# Mutating a nanobody against a DUF5069 domain-containing protein

The target, a DUF5069 domain-containing protein from unclassified Cyanobacteriota: MSPTSPREGTETVAGIGWMARMIDKARLDAQGELAQFDLVYPCPMDRRLLEQLGIDGPAFQQVVLANETDEAIVAELQSRNLLPA

The starting nanobody, numbered sequentially along its chain: QVQLVESGGGSVQAGGSLRLSCAASGQTLAYWPVGWFRQAPGKEREGVAALGGLNGRTYYADSVKGRFTVSLDNAKNTVYLQMNSLKPEDTALYYCAASNLPFGRPLDPSEYDYWGQGTQVTVSA

Modelled complex:
Amino acid sequence: MSPTSPREGTETVAGIGWMARMIDKARLDAQGELAQFDLVYPCPMDRRLLEQLGIDGPAFQQVVLANETDEAIVAELQSRNLLPA
Amino acid sequence: QVQLVESGGGSVQAGGSLRLSCAASGQTLAYWPVGWFRQAPGKEREGVAALGGLNGRTYYADSVKGRFTVSLDNAKNTVYLQMNSLKPEDTALYYCAASNLPFGRPLDPSEYDYWGQGTQVTVSA
Repeated sequence: MSPTSPREGTETVAGIGWMARMIDKARLDAQGELAQFDLVYPCPMDRRLLEQLGIDGPAFQQVVLANETDEAIVAELQSRNLLPA
Repeated sequence: QVQLVESGGGSVQAGGSLRLSCAASGQTLAYWPVGWFRQAPGKEREGVAALGGLNGRTYYADSVKGRFTVSLDNAKNTVYLQMNSLKPEDTALYYCAASNLPFGRPLDPSEYDYWGQGTQVTVSA
């Protein structure tokens, strides 16, 4: 299997920059495949976004692993009152 | 393609109040960090107040704390800066700025990618 590198930090999910990249990093990290890109989860930028969301790295990762699409991840964060509806 | 337009500047006597508006198009500000900055003649641009997009936190320069309030009206996609107890030292060109990335220094202008044209605030003694 040849994993795809994380999306760029400028690509948005729900209009939020870095979110696409952090989602991909959380998923790759859980698969043991992030280090090949010389990336870590969470990095300093991930920590900034996690703080704004009000969720820690492991908890966000579990949301990502439980939801197959960006839309489902956003819906879950909204259901937890971490994103506005 | 984000566009920011400031308004509400003007002249006022010391002790007075003004409310600045920053209207956005092309992007919803509810998810974006937004900051207010000012630049007086001969000085560097400095951060005044900022609103975190997702977490709702507000940040203020020590010089304006207790006098200025930043807020967001989601329905109008507009950020406000309420300026009370104005002083001659507050005289400056005021800018609205936005970023779609997380920021670590909310009052640092280098953290922001989108800027308005500015609105002049003049406070006379």

Every structure and binding effect described here is computed, not measured.

## Trial 1: L54->I and L101->D

The baseline, the best design so far, is the starting nanobody. The model cannot place it reliably, so its L54 (CDR2) and L101 (CDR3) have no known partners. True or false: with L54->I and L101->D, predicted binding falls below the baseline's.

True, it is predicted to bind less well. Its placement is also uncertain, so contacts offer no explanation.

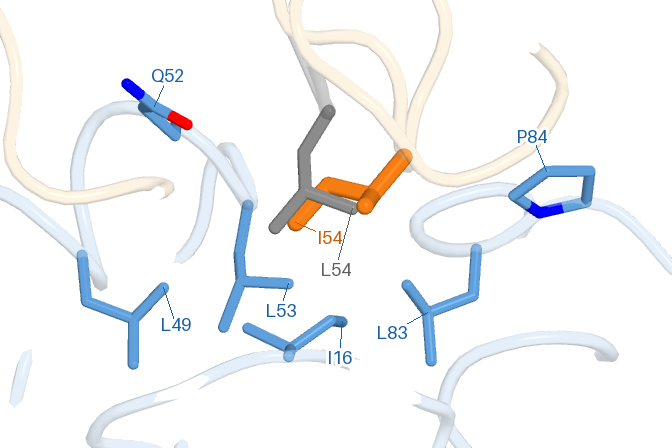
L54->I near target I16, Q52, L53 and P84, with the old side chain gray, the new one orange and target residues blue. Throughout, dashed lines are the polar contacts of just the one model drawn; only those that persist from model to model count as bonds in the text.

## Trial 2: W32->T and N55->Q

Binder W32 (CDR1) and N55 (CDR2) likewise have no established contacts. Is predicted binding better after W32->T and N55->Q, or not?

It is not; the prediction is worse. There is still no trustworthy pose to show why.

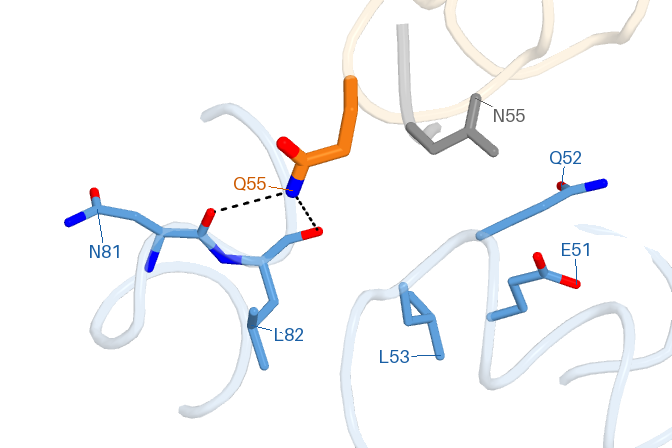
N55->Q near target E51, Q52 and L53.

## Trial 3: T28->R and G52->L

Partners are also unknown for binder T28 (CDR1) and G52 (CDR2). If we swap in T28->R and G52->L, does the modelled binder hold onto the target any differently?

Yes, it is predicted to hold on better, and a pose emerges. R28 hydrogen-bonds to the backbone of target A85, and binder L52 rests against target Q52. Both longer side chains may supply reach that was missing, though their contributions cannot be separated. This becomes the baseline.

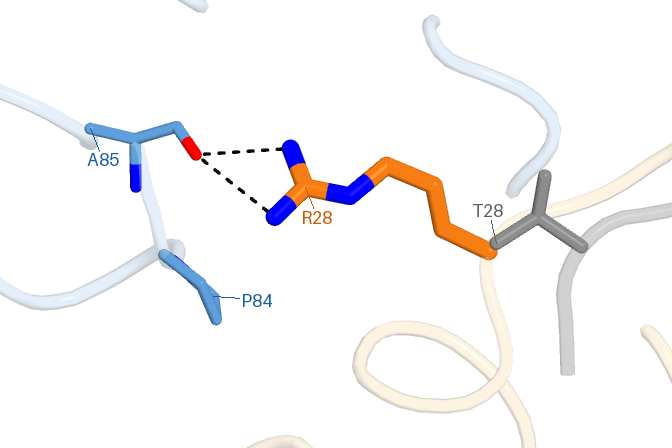
T28->R beside target P84 and A85.

## Trial 4: W32->L

Binder W32 now hydrogen-bonds to the backbone of target G15. How would W32->L change predicted engagement with the target?

It leaves predicted engagement about the same. Leucine has no side-chain donor and only grazes G15, which suggests that the bond is dispensable. The baseline keeps W32.

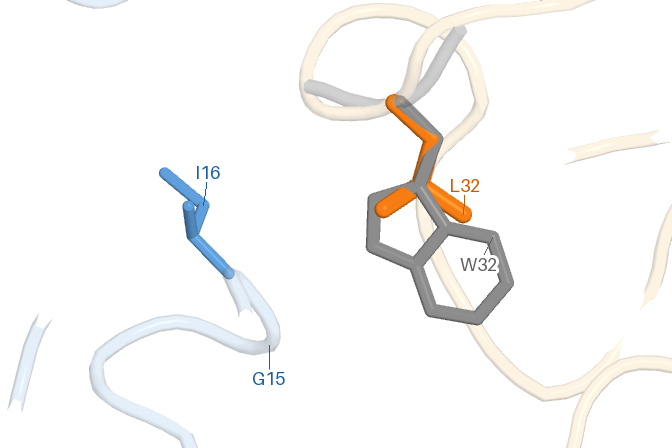
W32->L beside target G15 and I16.

## Trial 5: W32->L and N100->Q

Alongside W32's bond to target G15, binder N100 (CDR3) pairs backbone to backbone with target G17. Does combining W32->L with N100->Q help or hurt in the model?

It helps predicted binding, and both mutations are kept. L32 again skims G15, and Q100 preserves the backbone bond. Binder Q27 gains a hydrogen bond to the backbone of target A14, and binder L54 settles against target L53. Since W32->L alone is neutral, glutamine seems to matter in this setting, perhaps by adjusting how the loops sit.

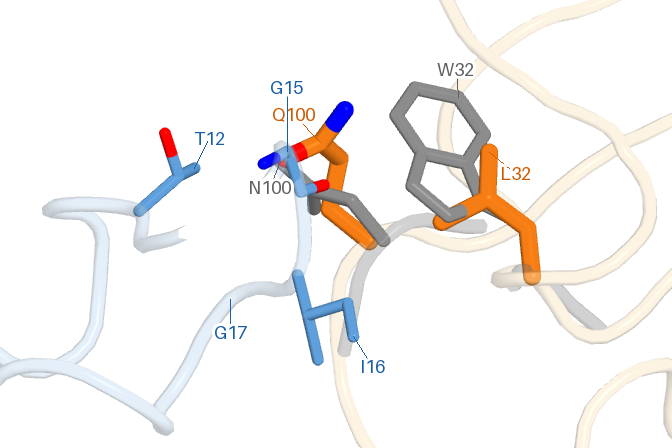
N100->Q and W32->L near target T12, G15, I16 and G17.

## Trial 6: R57->Y and P102->E

Binder R57 (CDR2) forms a salt bridge with target E51, while P102 (CDR3) nestles against target W18, M45, R48 and L49. True or false: with R57->Y and P102->E, the binder is no longer predicted to match the baseline.

True, predicted binding is far worse, and the pose becomes unreliable. Tyrosine cannot form the salt bridge, and glutamate brings a charge to a largely hydrophobic patch. Either could be responsible.

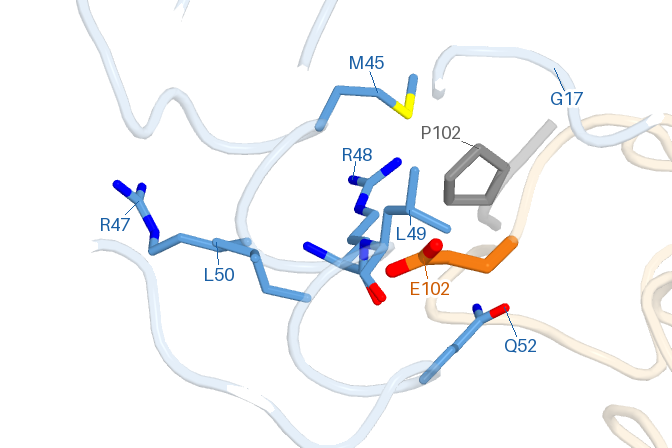
P102->E, laid onto the earlier pose, near target M45, R48, L49 and Q52.

## Trial 7: L54->V and N55->G

Binder L54 lies against target Q52 and L53, and N55 also touches Q52. Is predicted binding better after L54->V and N55->G, or not?

It is not better, just about unchanged, so the baseline stands. V54 meets target P84, and G55 makes no lasting contact. Binder Y31 and P33 pick up target Q52, and R57 leans on target E51, which may offset the losses.

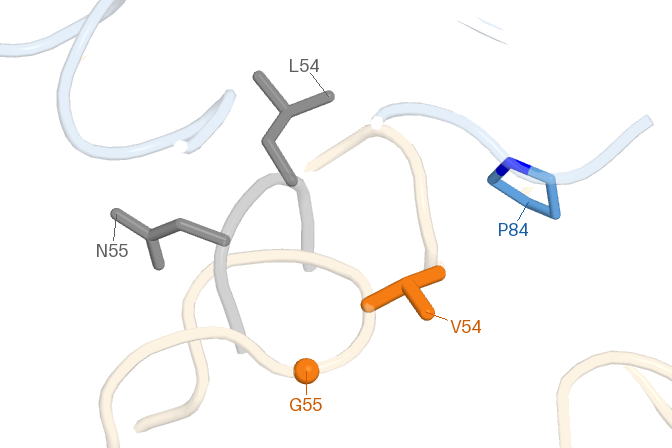
L54->V and N55->G with target P84, the old binder laid onto the new pose.

## Trial 8: Y31->T and L54->M

Binder Y31 (CDR1) fits among target A14, I16, L83 and P84, hydrogen-bonding to Q78 and the P84 backbone. Binder L54 touches target Q52 and L53. If we swap in Y31->T and L54->M, does the modelled hold differ?

Yes, the binder is predicted to lose some hold. T31 keeps I16 and P84 and bonds through its backbone to Q52, but lacks both of tyrosine's hydrogen bonds. M54 shifts to L83 and P84, and binder Q27 loses its bond to target A14. Threonine is probably too small to replace the ring, though methionine may share the blame.

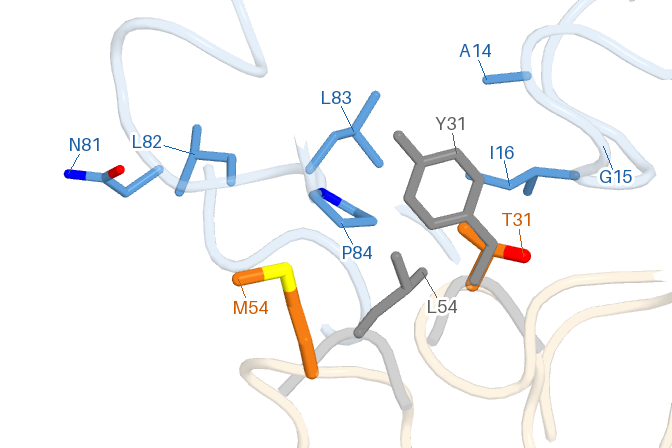
Y31->T and L54->M near target A14, I16, L83 and P84.

## Trial 9: Y31->K and P33->A

Binder Y31 has that same network around target I16, Q78 and P84, while P33 (CDR1) only brushes target Q52. How would Y31->K and P33->A change predicted engagement?

They weaken it greatly, leaving no dependable pose. Lysine puts a charge where a ring meets nonpolar side chains, and alanine removes proline's backbone restraint. This trial cannot tell the two effects apart.

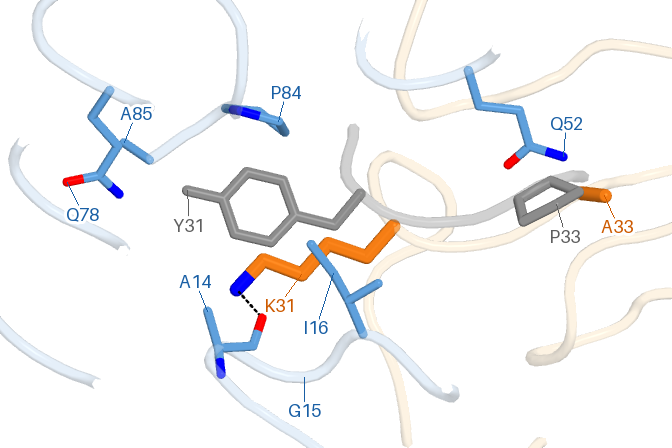
Y31->K and P33->A near target I16, Q52, Q78 and P84.

## Trial 10: L54->N and S110->K

Binder L54 sits against target Q52 and L53, whereas S110 (CDR3) has no regular partner. Do L54->N and S110->K help or hurt predicted binding?

They help, and both enter the baseline. N54 lightly touches target N81 through P84, and K110 makes no lasting contact. Binder Y31 gains a backbone hydrogen bond to target Q52, P33 rests on Q52, and N55 bonds to the backbone of target E51. The predicted gain may come from this reseating, but neither mutation is isolated.

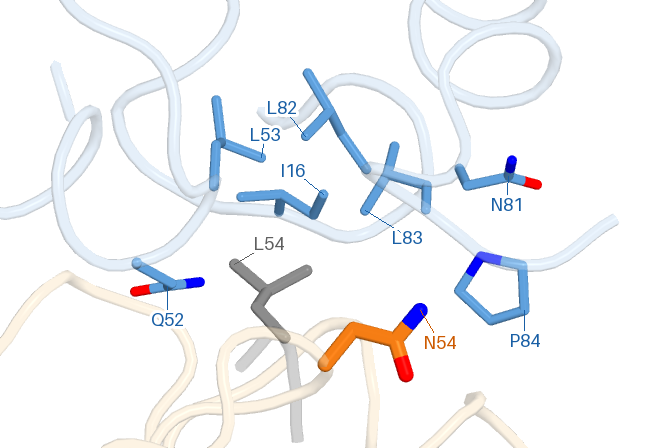
L54->N near target Q52, L53, N81 and P84.

## Trial 11: P33->A

Binder P33 now presses against target Q52. True or false: with P33->A, the binder is expected to bind less well than the baseline.

True, and the predicted drop is large. A33 loses touch with the target, and the hydrogen bonds from binder Q27 to A14, Y31 to Q52 and N55 to E51 disappear. New contacts from binder L101 and F103 do not compensate. Such widespread change suggests that proline holds CDR1 in shape, and its loss could account for much of trial 9.

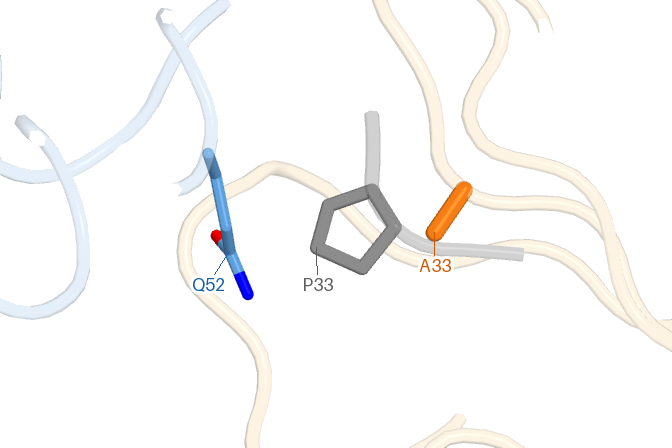
P33->A beside target Q52.

## Trial 12: G104->I

Binder G104 (CDR3) makes only glancing contact with target R48. Is predicted binding better after G104->I, or not?

No, it is predicted to be far worse. I104 does lie against R48, and binder F103 gains a backbone bond to it, but binder Q100 loses its contact with target T12. Glycine may permit a loop shape that branched isoleucine resists.

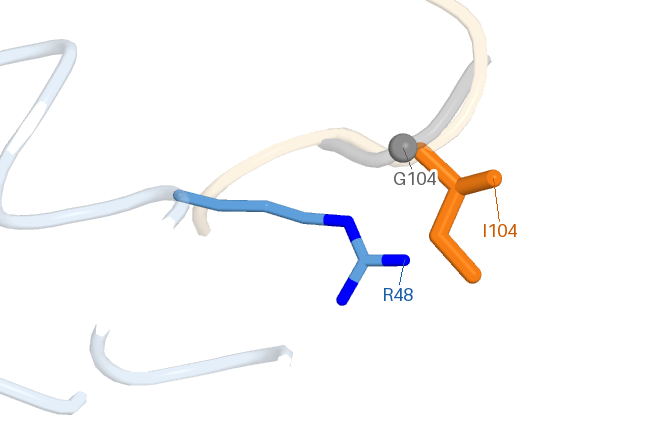
G104->I beside target R48.

## Trial 13: S99->D

Binder S99 (CDR3) has no persistent contact with the target. If we swap in S99->D, does the modelled binder hold on any differently?

Yes, its predicted hold weakens. D99 does not engage the target either, yet neighboring Q100 again loses target T12. The effect is probably indirect, with the new charge disturbing the loop.

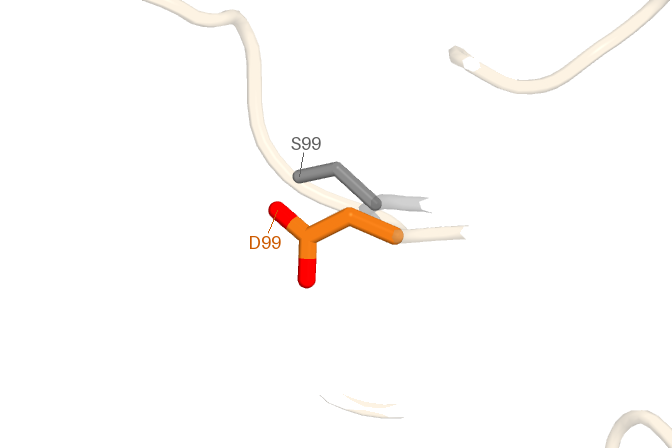
S99->D, with no target residue close enough to draw.

## Trial 14: N54->L and G104->I

Binder N54 skims target N81 through P84, and G104 skims target R48. How would N54->L with G104->I change predicted engagement?

The pair weakens it in the model. L54 and N55 rest on target Q52, while I104 finds no stable partner. The binder contacts gained in trial 10, from Y31, P33 and N55, are lost. Isoleucine is the likelier cause, since it hurts on its own.

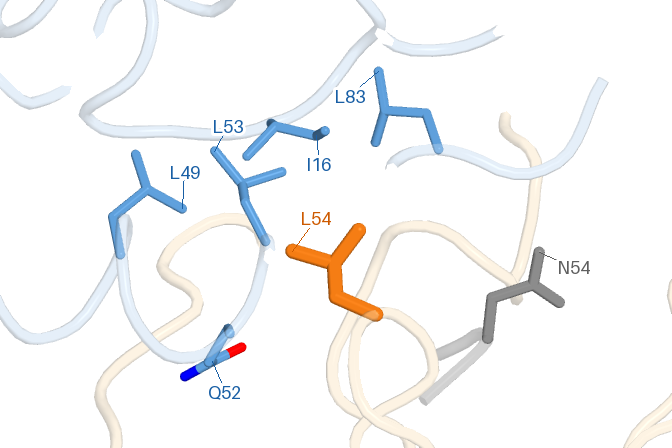
N54->L near target L49, Q52 and L53, the old binder laid onto the new pose.

## Trial 15: R57->K

Binder R57 lies against target E51 and forms a salt bridge with it. Does R57->K help or hurt predicted binding?

It helps, and K57 joins the baseline. Lysine keeps the salt bridge without the additional packing. Its slimmer charged tip may fit more easily, but the contacts do not clearly explain the gain.

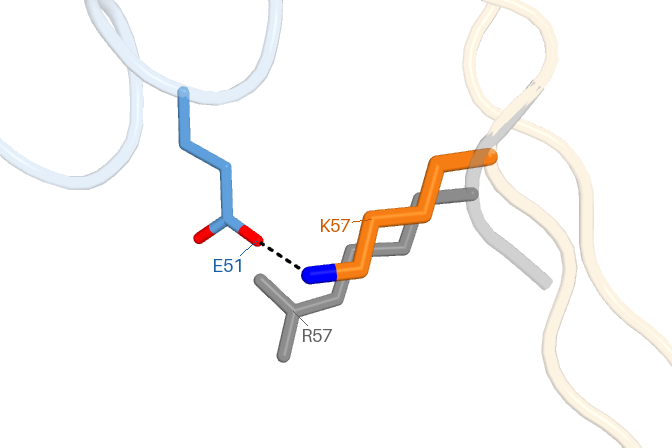
R57->K beside target E51.

## Trial 16: N54->L and L101->N

In this baseline, binder N54 hydrogen-bonds to the backbone of target N81 and touches P84. Binder L101 covers target G17 and W18. True or false: with N54->L and L101->N, predicted binding falls short of the baseline's.

False, it is predicted to bind better, and both mutations are kept. L54 returns to target Q52 and L53, while N101 makes no lasting contact. Binder P102 takes over G17 and forms a backbone bond to Q52, and F103 takes over W18. This rearrangement apparently outweighs the loss of binder R28's contact with P84 and of the Y31 and P33 contacts with Q52. Neither mutation can claim the gain alone.

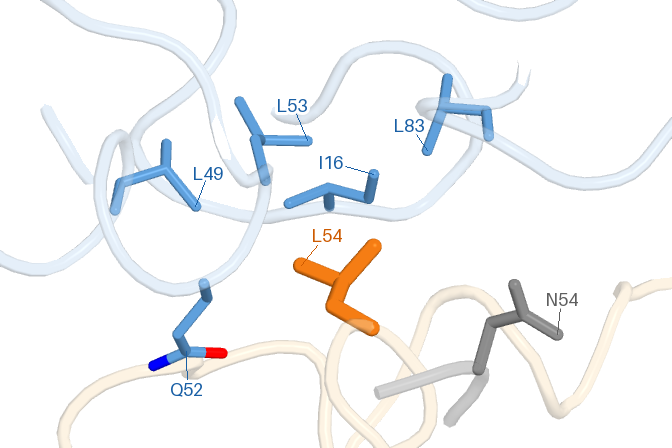
N54->L near target I16, Q52 and L53, the old binder laid onto the new pose.

## Trial 17: L54->E

Binder L54 is once more seated against target Q52 and L53. Is predicted binding better after L54->E, or not?

No, the prediction is far worse, and the binder can no longer be placed reliably. Uncharged residues, even polar asparagine, appear at this position in designs that fare well. The likely problem is therefore a negative charge among the target's nonpolar side chains.

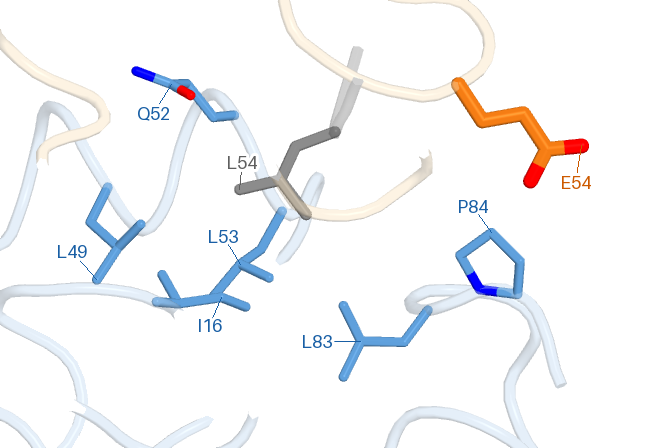
L54->E, laid onto the earlier pose, near target I16, L49, L53 and L83.

## Trial 18: Q100->N

Binder Q100 touches target T12 and pairs backbone to backbone with target G17. If we swap in Q100->N, does the modelled hold differ?

Not really; predicted binding is about the same, and Q100 stays. N100 keeps both contacts and adds a hydrogen bond to the backbone of target G15. Either amide serves here, so glutamine's apparent advantage in trial 5 seems to depend on the surrounding residues.

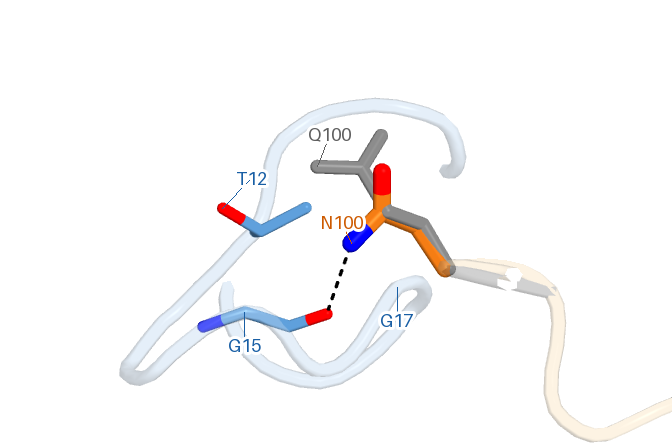
Q100->N near target T12, G15 and G17.

## The overall best design

The best design comes from trial 16: QVQLVESGGGSVQAGGSLRLSCAASGQRLAYLPVGWFRQAPGKEREGVAALLGLNGKTYYADSVKGRFTVSLDNAKNTVYLQMNSLKPEDTALYYCAASQNPFGRPLDPKEYDYWGQGTQVTVSA

It carries T28->R, W32->L, G52->L, R57->K, N100->Q, L101->N and S110->K, with position 54 back at leucine. It is predicted to bind far better than the start, with a confidently modelled interface.

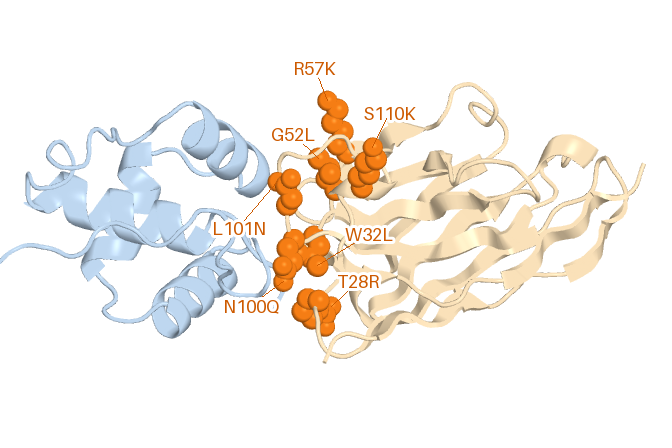
The whole final complex, target pale blue and binder pale orange, with side chains that differ from the start as orange spheres.

## What this target wants from a binder

In CDR1, the predictions favor tyrosine at 31, whose ring fits among target A14, I16, L83 and P84 while its hydroxyl offers hydrogen bonding near Q78. Both replacements fare worse, though each comes with a second mutation. Binder Q27 bonds to the target's A14 backbone, A30 covers target P84, and proline at 33 seems to support the loop.

In CDR2, they favor an uncharged residue at 54, with leucine meeting target Q52 and L53 and binder N55 also touching Q52. Lysine is preferred to arginine at 57, although its salt bridge to target E51 is not among the final model's main contacts.

In CDR3, either amide at 100 touches target T12 and keeps the backbone bond to G17. The nonpolar P102 and F103 together cover target G17, W18, M45, R48 and L49, adding backbone bonds to Q52 and R48.

The predictions argue against alanine at 33, isoleucine at 104, and acidic residues at 54 or 99, and less certainly at 101 or 102. Extra contacts alone do not ensure better predicted binding, and residues that hardly touch the target can matter greatly, probably by shaping the loops that do.